# Nanobody recognition of a copper-binding protein

Target, a copper-binding protein: MINTIQAHVIGASRYSMDNGVKGAKVTIMQPSAQDNENQLGNQVSTMSAPYEILDQLHAFAPHMPCPLELDIEFRASGGKATMHVLAARKPSATGGQQQPASNGDKK

Starting nanobody, numbered sequentially and not by an antibody scheme: EVQLVESGGGLVQAGGSLRLSCVASGIKIKYQWIAWYRQPPGNERDWVATINNDYTFYADSVKGRFTVSRDNAKNTLYLQMNSLEPEDTATYYCWDFIRRIWGQGTLVTVSS

The two are predicted to dock like this:
Amino acid sequence: MINTIQAHVIGASRYSMDNGVKGAKVTIMQPSAQDNENQLGNQVSTMSAPYEILDQLHAFAPHMPCPLELDIEFRASGGKATMHVLAARKPSATGGQQQPASNGDKK
Amino acid sequence: EVQLVESGGGLVQAGGSLRLSCVASGIKIKYQWIAWYRQPPGNERDWVATINNDYTFYADSVKGRFTVSRDNAKNTLYLQMNSLEPEDTATYYCWDFIRRIWGQGTLVTVSS
């Protein structure tokens, strides 16, 4: 199942360990909510991703932080839950208000 | 200290409904990415639904039957479960992606 969001991507990194384990992390930001008295500026979050996600992100690096469309999924492994980025691309030309596919139960 | 406490589980016949609650303390739920997961007996946890301010997401197996929502004044996340099937039998957990914590879980048993 694929869920799509628009997010401001700050950057990404990847790792390749000697035991063959590979992966990546994608870092996004969003402004602090105005009514959240305990936060200022922007808040960051990190999502997991496949090692190869950097190939999709490379062309956007000079423009980061920038809005991108991300396909994500919600995983559970090793007693923890994660958000995982499957793909990244530039936002839709229709204004970037595309709803996630899992959100088909509209009002 | 941040805590998530689930409730509302129980025994229900197939076709029935239940509403689960997840009460948060130590955080304000409106600022979180927060989710329901479930663990069927003898299986790993499976994702059910996620909500934040901008998005609501559902696993394919529950779309059209389950609705996630929240009441920010009560600092509570809900899962309305309709048209329950025996395959929905599981312990249901809430998870906060920011604080990376689970609640204790609430058991739902759907009998045929």

All structures and binding outcomes here are computed predictions, not measurements.

## Step 1. T56N

With T56N, predicted binding is about the same as for the starting design, the first baseline. In the binder's CDR2, T56 only grazes target N103, and asparagine brushes N103 and G104 just as lightly. Exchanging small polar residues at this margin seems to matter little, and threonine stays.

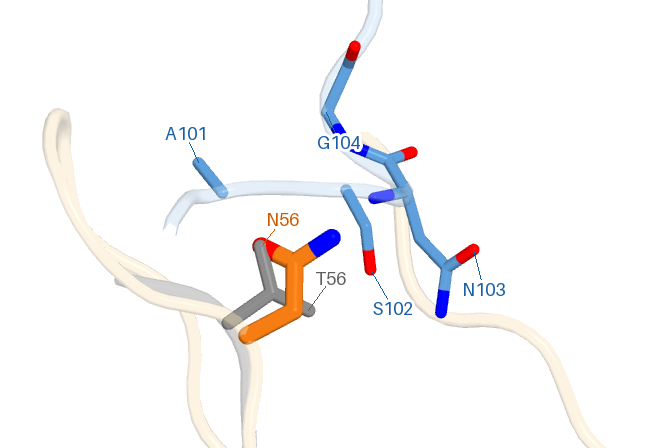
T56N near target N103 and G104, with the old side chain gray, the new one orange and target residues blue. Dashes in these pictures mark polar contacts in a single prediction; the discussion ignores those that don't recur across predictions.

## Step 2. T56L

The change is T56L, and predicted binding improves on the baseline. Leucine gives up the faint contact with target N103 and finds no lasting partner, while binder Y31 stops resting against target D35. These contacts do not explain the gain. L56 enters the baseline.

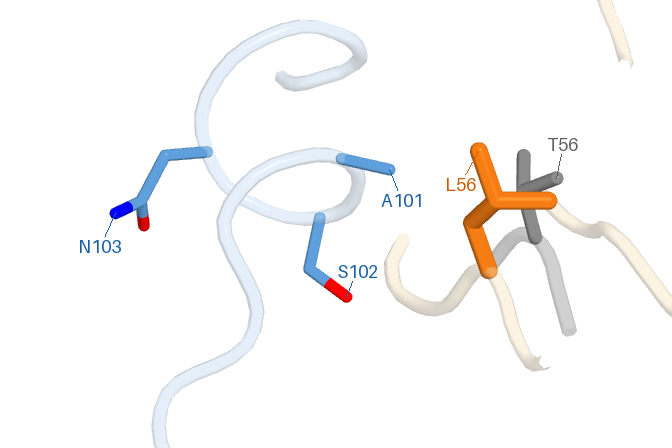
T56L beside target A101, S102 and N103.

## Step 3. T50M

Relative to the baseline, T50M is predicted to bind far worse. Binder T50, in CDR2, lies against target F74, and with methionine no reliable complex emerges. A long side chain may not fit the space that compact threonine fills, so T50 stays.

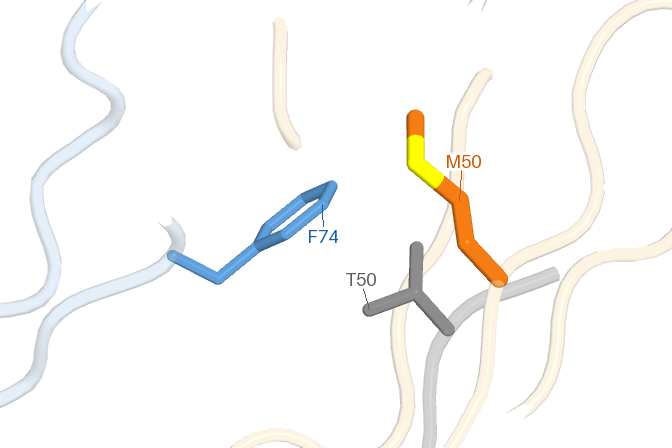
T50M with target F74.

## Step 4. F57I

For F57I, predicted binding deteriorates sharply. The ring of binder F57, also in CDR2, spans target N3, I5 and F74, whereas the isoleucine variant cannot be placed with confidence. Isoleucine is hydrophobic too, but probably lacks the reach and flat face to cover this patch. F57 is retained.

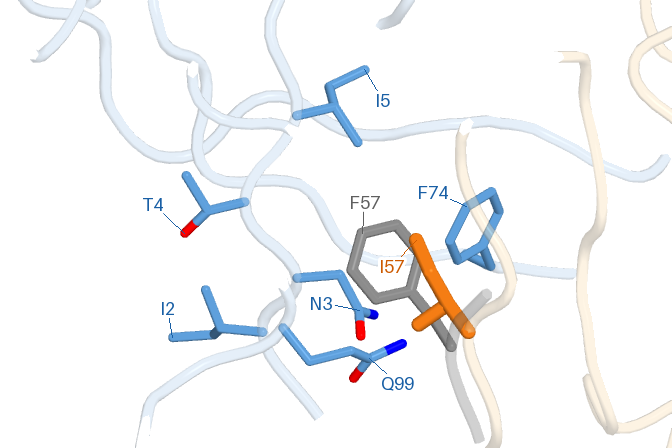
F57I among target N3, I5 and F74.

## Step 5. Y55F

The change is Y55F, and the binding prediction falls far below the baseline. Binder Y55 leans on target I5 and hydrogen-bonds to the backbone of Q6. Phenylalanine keeps the I5 contact but loses the bond, and the binder shifts. The tyrosine hydroxyl appears to fix CDR2 against this target strand, and Y55 stays.

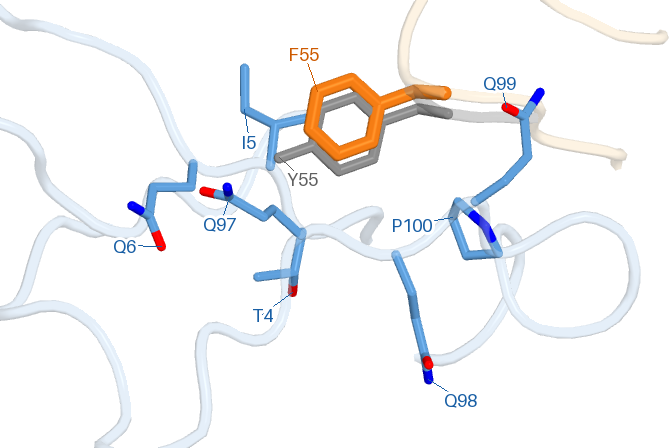
Y55F beside target I5 and Q6.

## Step 6. F57Y

Relative to the baseline, F57Y is expected to bind worse. Tyrosine still covers target N3, I5 and F74 and also reaches P100. Binder K28 and Y31 gain hydrogen bonds to the target's D35 backbone and Q30, respectively, but binder Y55 loses its hold on I5 and Q6. The added hydroxyl may unsettle that neighbor at a cost the new bonds cannot repay. F57 remains.

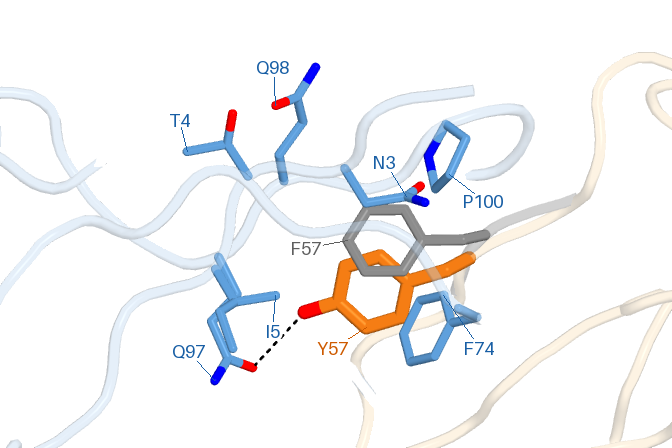
F57Y with target N3, I5, F74 and P100.

## Step 7. D54N and F97L

With D54N and F97L together, predicted binding deteriorates greatly. In CDR2, binder D54 only skims target K106, and neutral asparagine has no stable partner. In CDR3, binder F97 covers target F74, A81, T82 and M83, but leucine reaches only F74 and M83. The binder moves, and its W95 leaves target K80. Reduced hydrophobic coverage is a plausible cause, though the changes cannot be separated. Neither is kept.

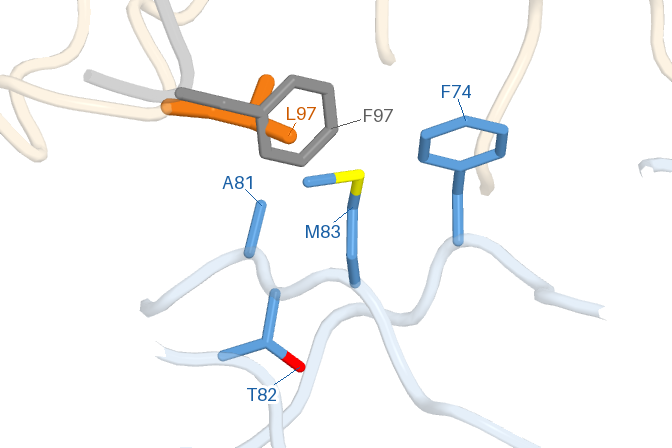
F97L with target F74, A81, T82 and M83.

## Step 8. L56V and W95L

The changes are L56V and W95L, and predicted binding is much weaker than the baseline's. Binder L56 has no persistent target contact, while W95 in CDR3 lies against target K80 and A81. The variant yields no dependable binding geometry. Losing the broad indole ring is the likelier cause, but valine may contribute. Both changes are dropped.

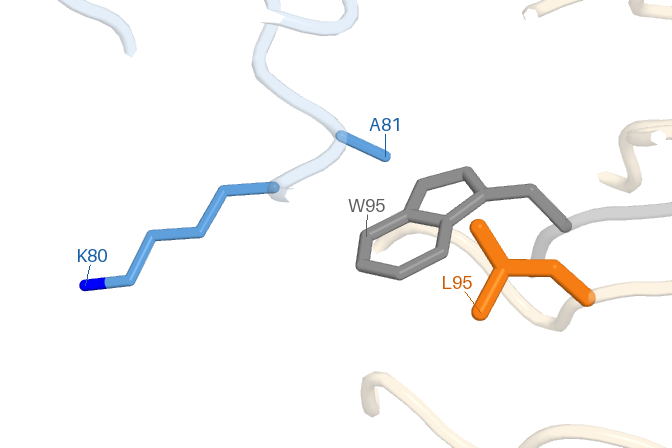
W95L beside target K80 and A81.

## Step 9. Y55Q and F57I

Relative to the baseline, Y55Q with F57I is predicted to bind far worse. Binder Q55 bonds to the backbone of target T4 instead of Q6, and neither new side chain touches target I5. In the shifted complex, binder W33 meets target I28 and M47, and binder Y31 bonds to target Q30. F57I is already damaging alone, so the share of Y55Q is unknown. The baseline stands.

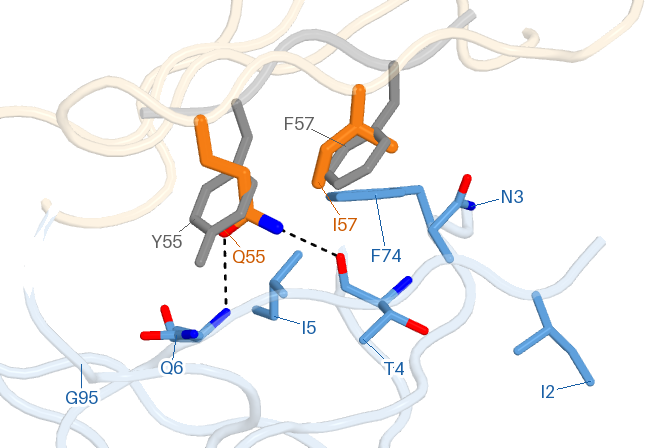
Y55Q and F57I near target N3, T4, I5, Q6 and F74.

## Step 10. Y31N and I98N

With Y31N and I98N together, predicted binding improves. In CDR1, binder N31 keeps the tyrosine's contact with target A33 and bonds through its own backbone to target Q30. In CDR3, binder I98 has no regular partner, whereas N98 hydrogen-bonds to target S45. The binder resettles, and its Q32 bonds to target Q43. A better match to this polar surface may explain the gain, but this step cannot apportion it. Both changes join L56 in the baseline.

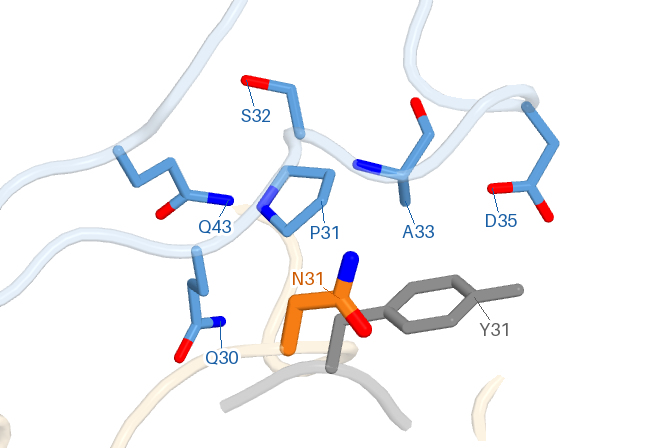
Y31N with target Q30, A33, D35 and Q43.

## Step 11. N31R

The change is N31R, and the binding prediction is essentially level with the baseline. Arginine preserves the contact with target A33 and the bond to target Q30. That bond uses the binder's backbone, which may be why a longer, charged side chain makes little difference. N31 stays.

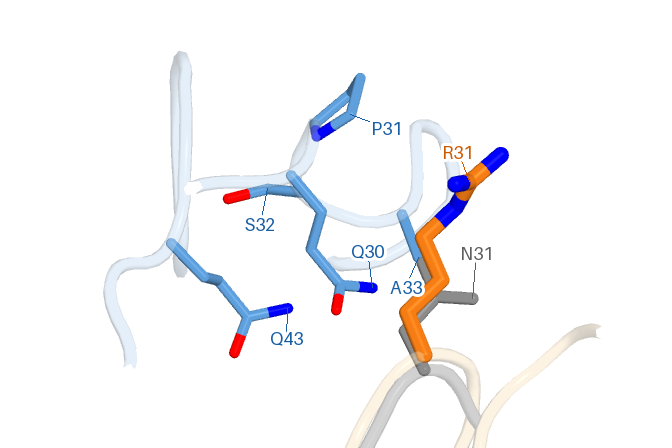
N31R beside target Q30 and A33.

## Step 12. T50M

Relative to the present baseline, T50M is again predicted to bind far worse. This time methionine is modelled against target F74, as threonine is, but binder Q32 loses its bond to target Q43. Touching F74 is apparently not enough, and the extra bulk may disturb how the binder sits. T50 is retained.

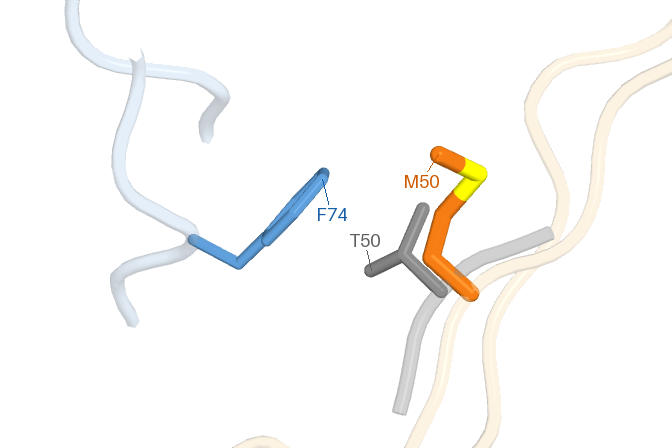
T50M next to target F74.

## Step 13. N31Y and Y55H

With N31Y and Y55H, predicted binding deteriorates. Binder Y31 lies along target A33, D35 and N36 and hydrogen-bonds to D35, N36 and Q43. In the baseline, binder Y55 touches target I5 and Q98 and bonds to Q98 and the Q6 backbone; the shorter histidine holds none of these. As the binder shifts, its W33 gains target F74 and its Q32 loses target Q43. The loss at position 55 probably outweighs the additions, and neither change is kept.

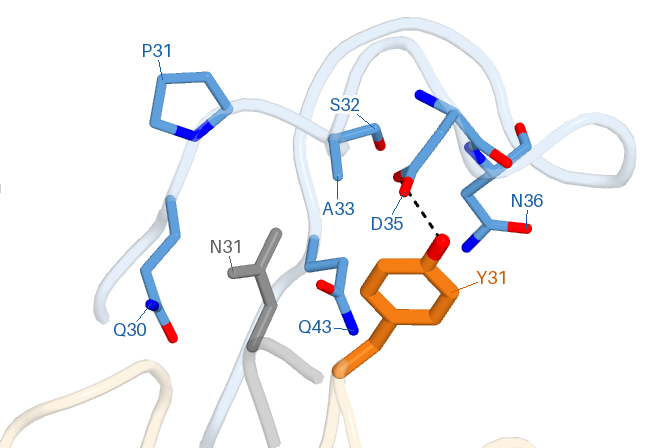
N31Y with target A33, D35, N36 and Q43.

## Step 14. T50S

The change is T50S, and predicted binding is weaker than the baseline's. Serine still touches target F74, now joined there by binder W33, while the bond from binder Q32 to target Q43 disappears. Serine lacks threonine's methyl group and may leave the space underfilled. Taken with methionine, this suggests a narrow size preference, and T50 stays.

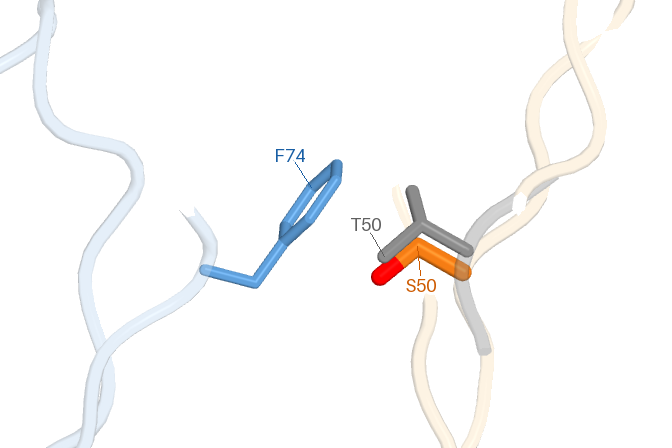
T50S against target F74.

## Step 15. R100K

Relative to the baseline, R100K is expected to bind about the same. Binder R100, in CDR3, sits near the like charge of target K80. Lysine, also positive, has no consistent target contact. Any repulsion relieved seems too small to matter, so R100 remains.

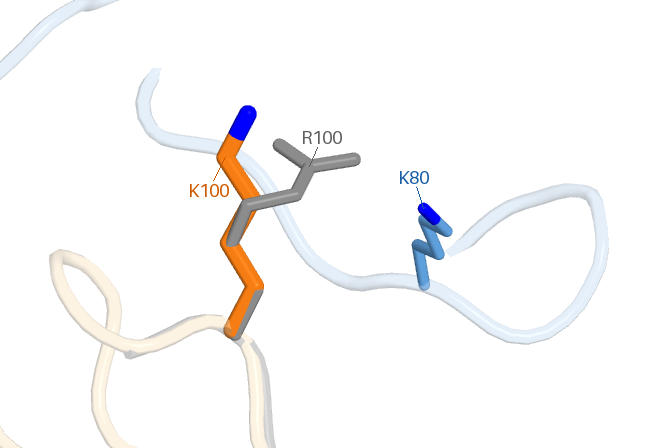
R100K near target K80.

## Step 16. Y55W and F97L

For Y55W with F97L, predicted binding drops steeply. Binder W55 merely grazes target Q6, A7 and Q97, without the tyrosine's hydrogen bonds. Binder L97 keeps target T82 and M83 but loses F74 and A81. The complex rearranges: binder W33 trades target I5 for S45 and F74, and CDR1 loses its bonds to target Q30 and Q43. Either change could be responsible, and neither is carried forward.

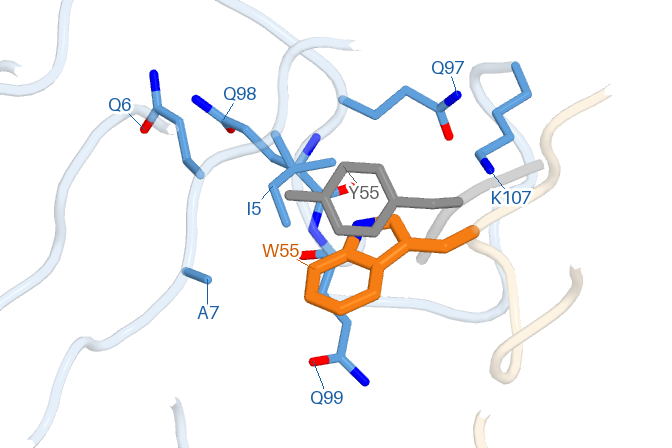
Y55W among target I5, Q6, A7, Q97 and Q98.

## Step 17. N31Y

The change is N31Y alone, and predicted binding is about unchanged from the baseline, so N31 stays. Tyrosine lies along target A33, D35 and N36 and hydrogen-bonds to D35 and N36, while the bonds to target Q30 and from binder Q32 to target Q43 lapse.

This even exchange points to I98N as the main source of the gain in step 10, and to Y55H as the source of the loss in step 13. It also suggests that losing the Q32 bond cannot by itself explain the results at position 50.

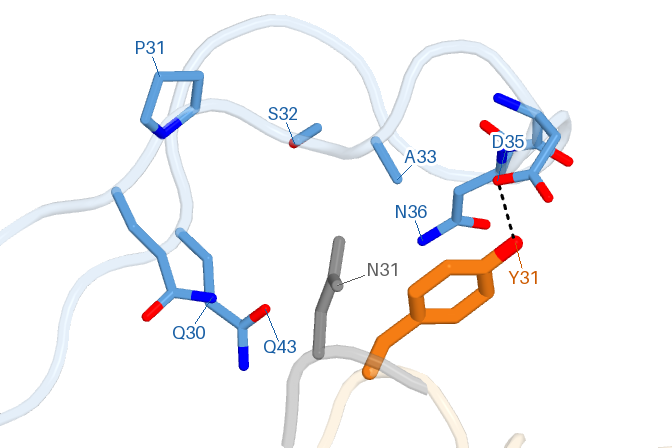
N31Y beside target Q30, A33, D35 and N36.

## Step 18. Q32F

Relative to the baseline, Q32F is predicted to bind worse. In CDR1, the glutamine's hydrogen bond to target Q43 gives way to a ring lying against Q39 and Q43. Binder F57, Y58 and K63 gain contacts with target N103, without offsetting the loss. A bulky nonpolar ring probably suits these polar amides poorly, and Q32 stays.

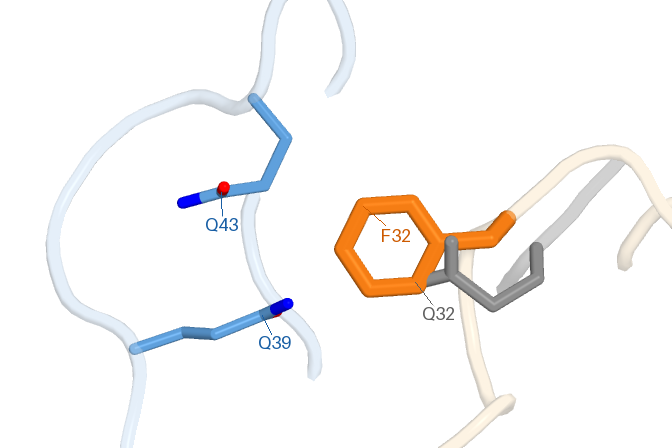
Q32F with target Q39 and Q43.

## What the target favors

The best design is the baseline from step 10, carrying Y31N, T56L and I98N. Its interface is modelled with confidence, and it is predicted to bind far better than the start.

Final sequence: EVQLVESGGGLVQAGGSLRLSCVASGIKIKNQWIAWYRQPPGNERDWVATINNDYLFYADSVKGRFTVSRDNAKNTLYLQMNSLEPEDTATYYCWDFNRRIWGQGTLVTVSS

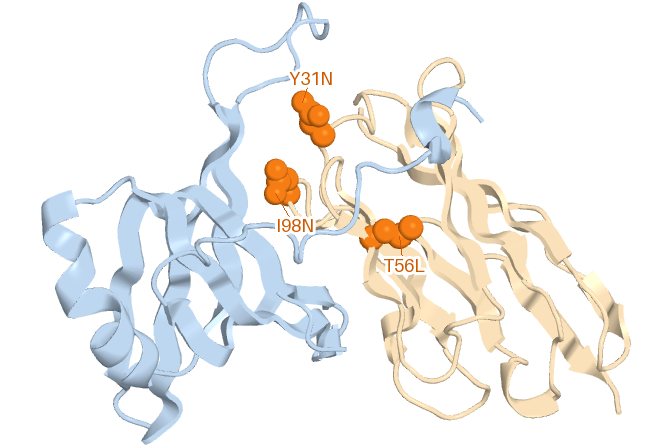
The final complex, with the target pale blue, the binder pale orange and side chains that differ from the start as orange spheres.

The predictions favor aromatic coverage of target I5, F74 and the K80 to M83 strand. Binder position 57 prefers phenylalanine, position 55 tyrosine with its bond to the Q6 backbone, and position 50 threonine against F74. Binder W95 and F97 appear worth keeping, although each is replaced only alongside another change. Binder W33, Y37, W47 and W102 complete this surface but are untested, as are the salt bridges from binder K30 to target D35 and from binder R70 to target D105.

Around that core, the predictions favor polar partners for polar target residues: asparagine at binder position 98 for S45, and glutamine at 32 for Q43. Leucine helps at 56 for no evident reason. Position 31 accepts asparagine, arginine or tyrosine, and position 100 arginine or lysine. The changes to avoid, on these predictions, are resizing T50, replacing Y55 or F57 even with close relatives, and putting phenylalanine at 32. Added contacts elsewhere do not make up for a disturbed core.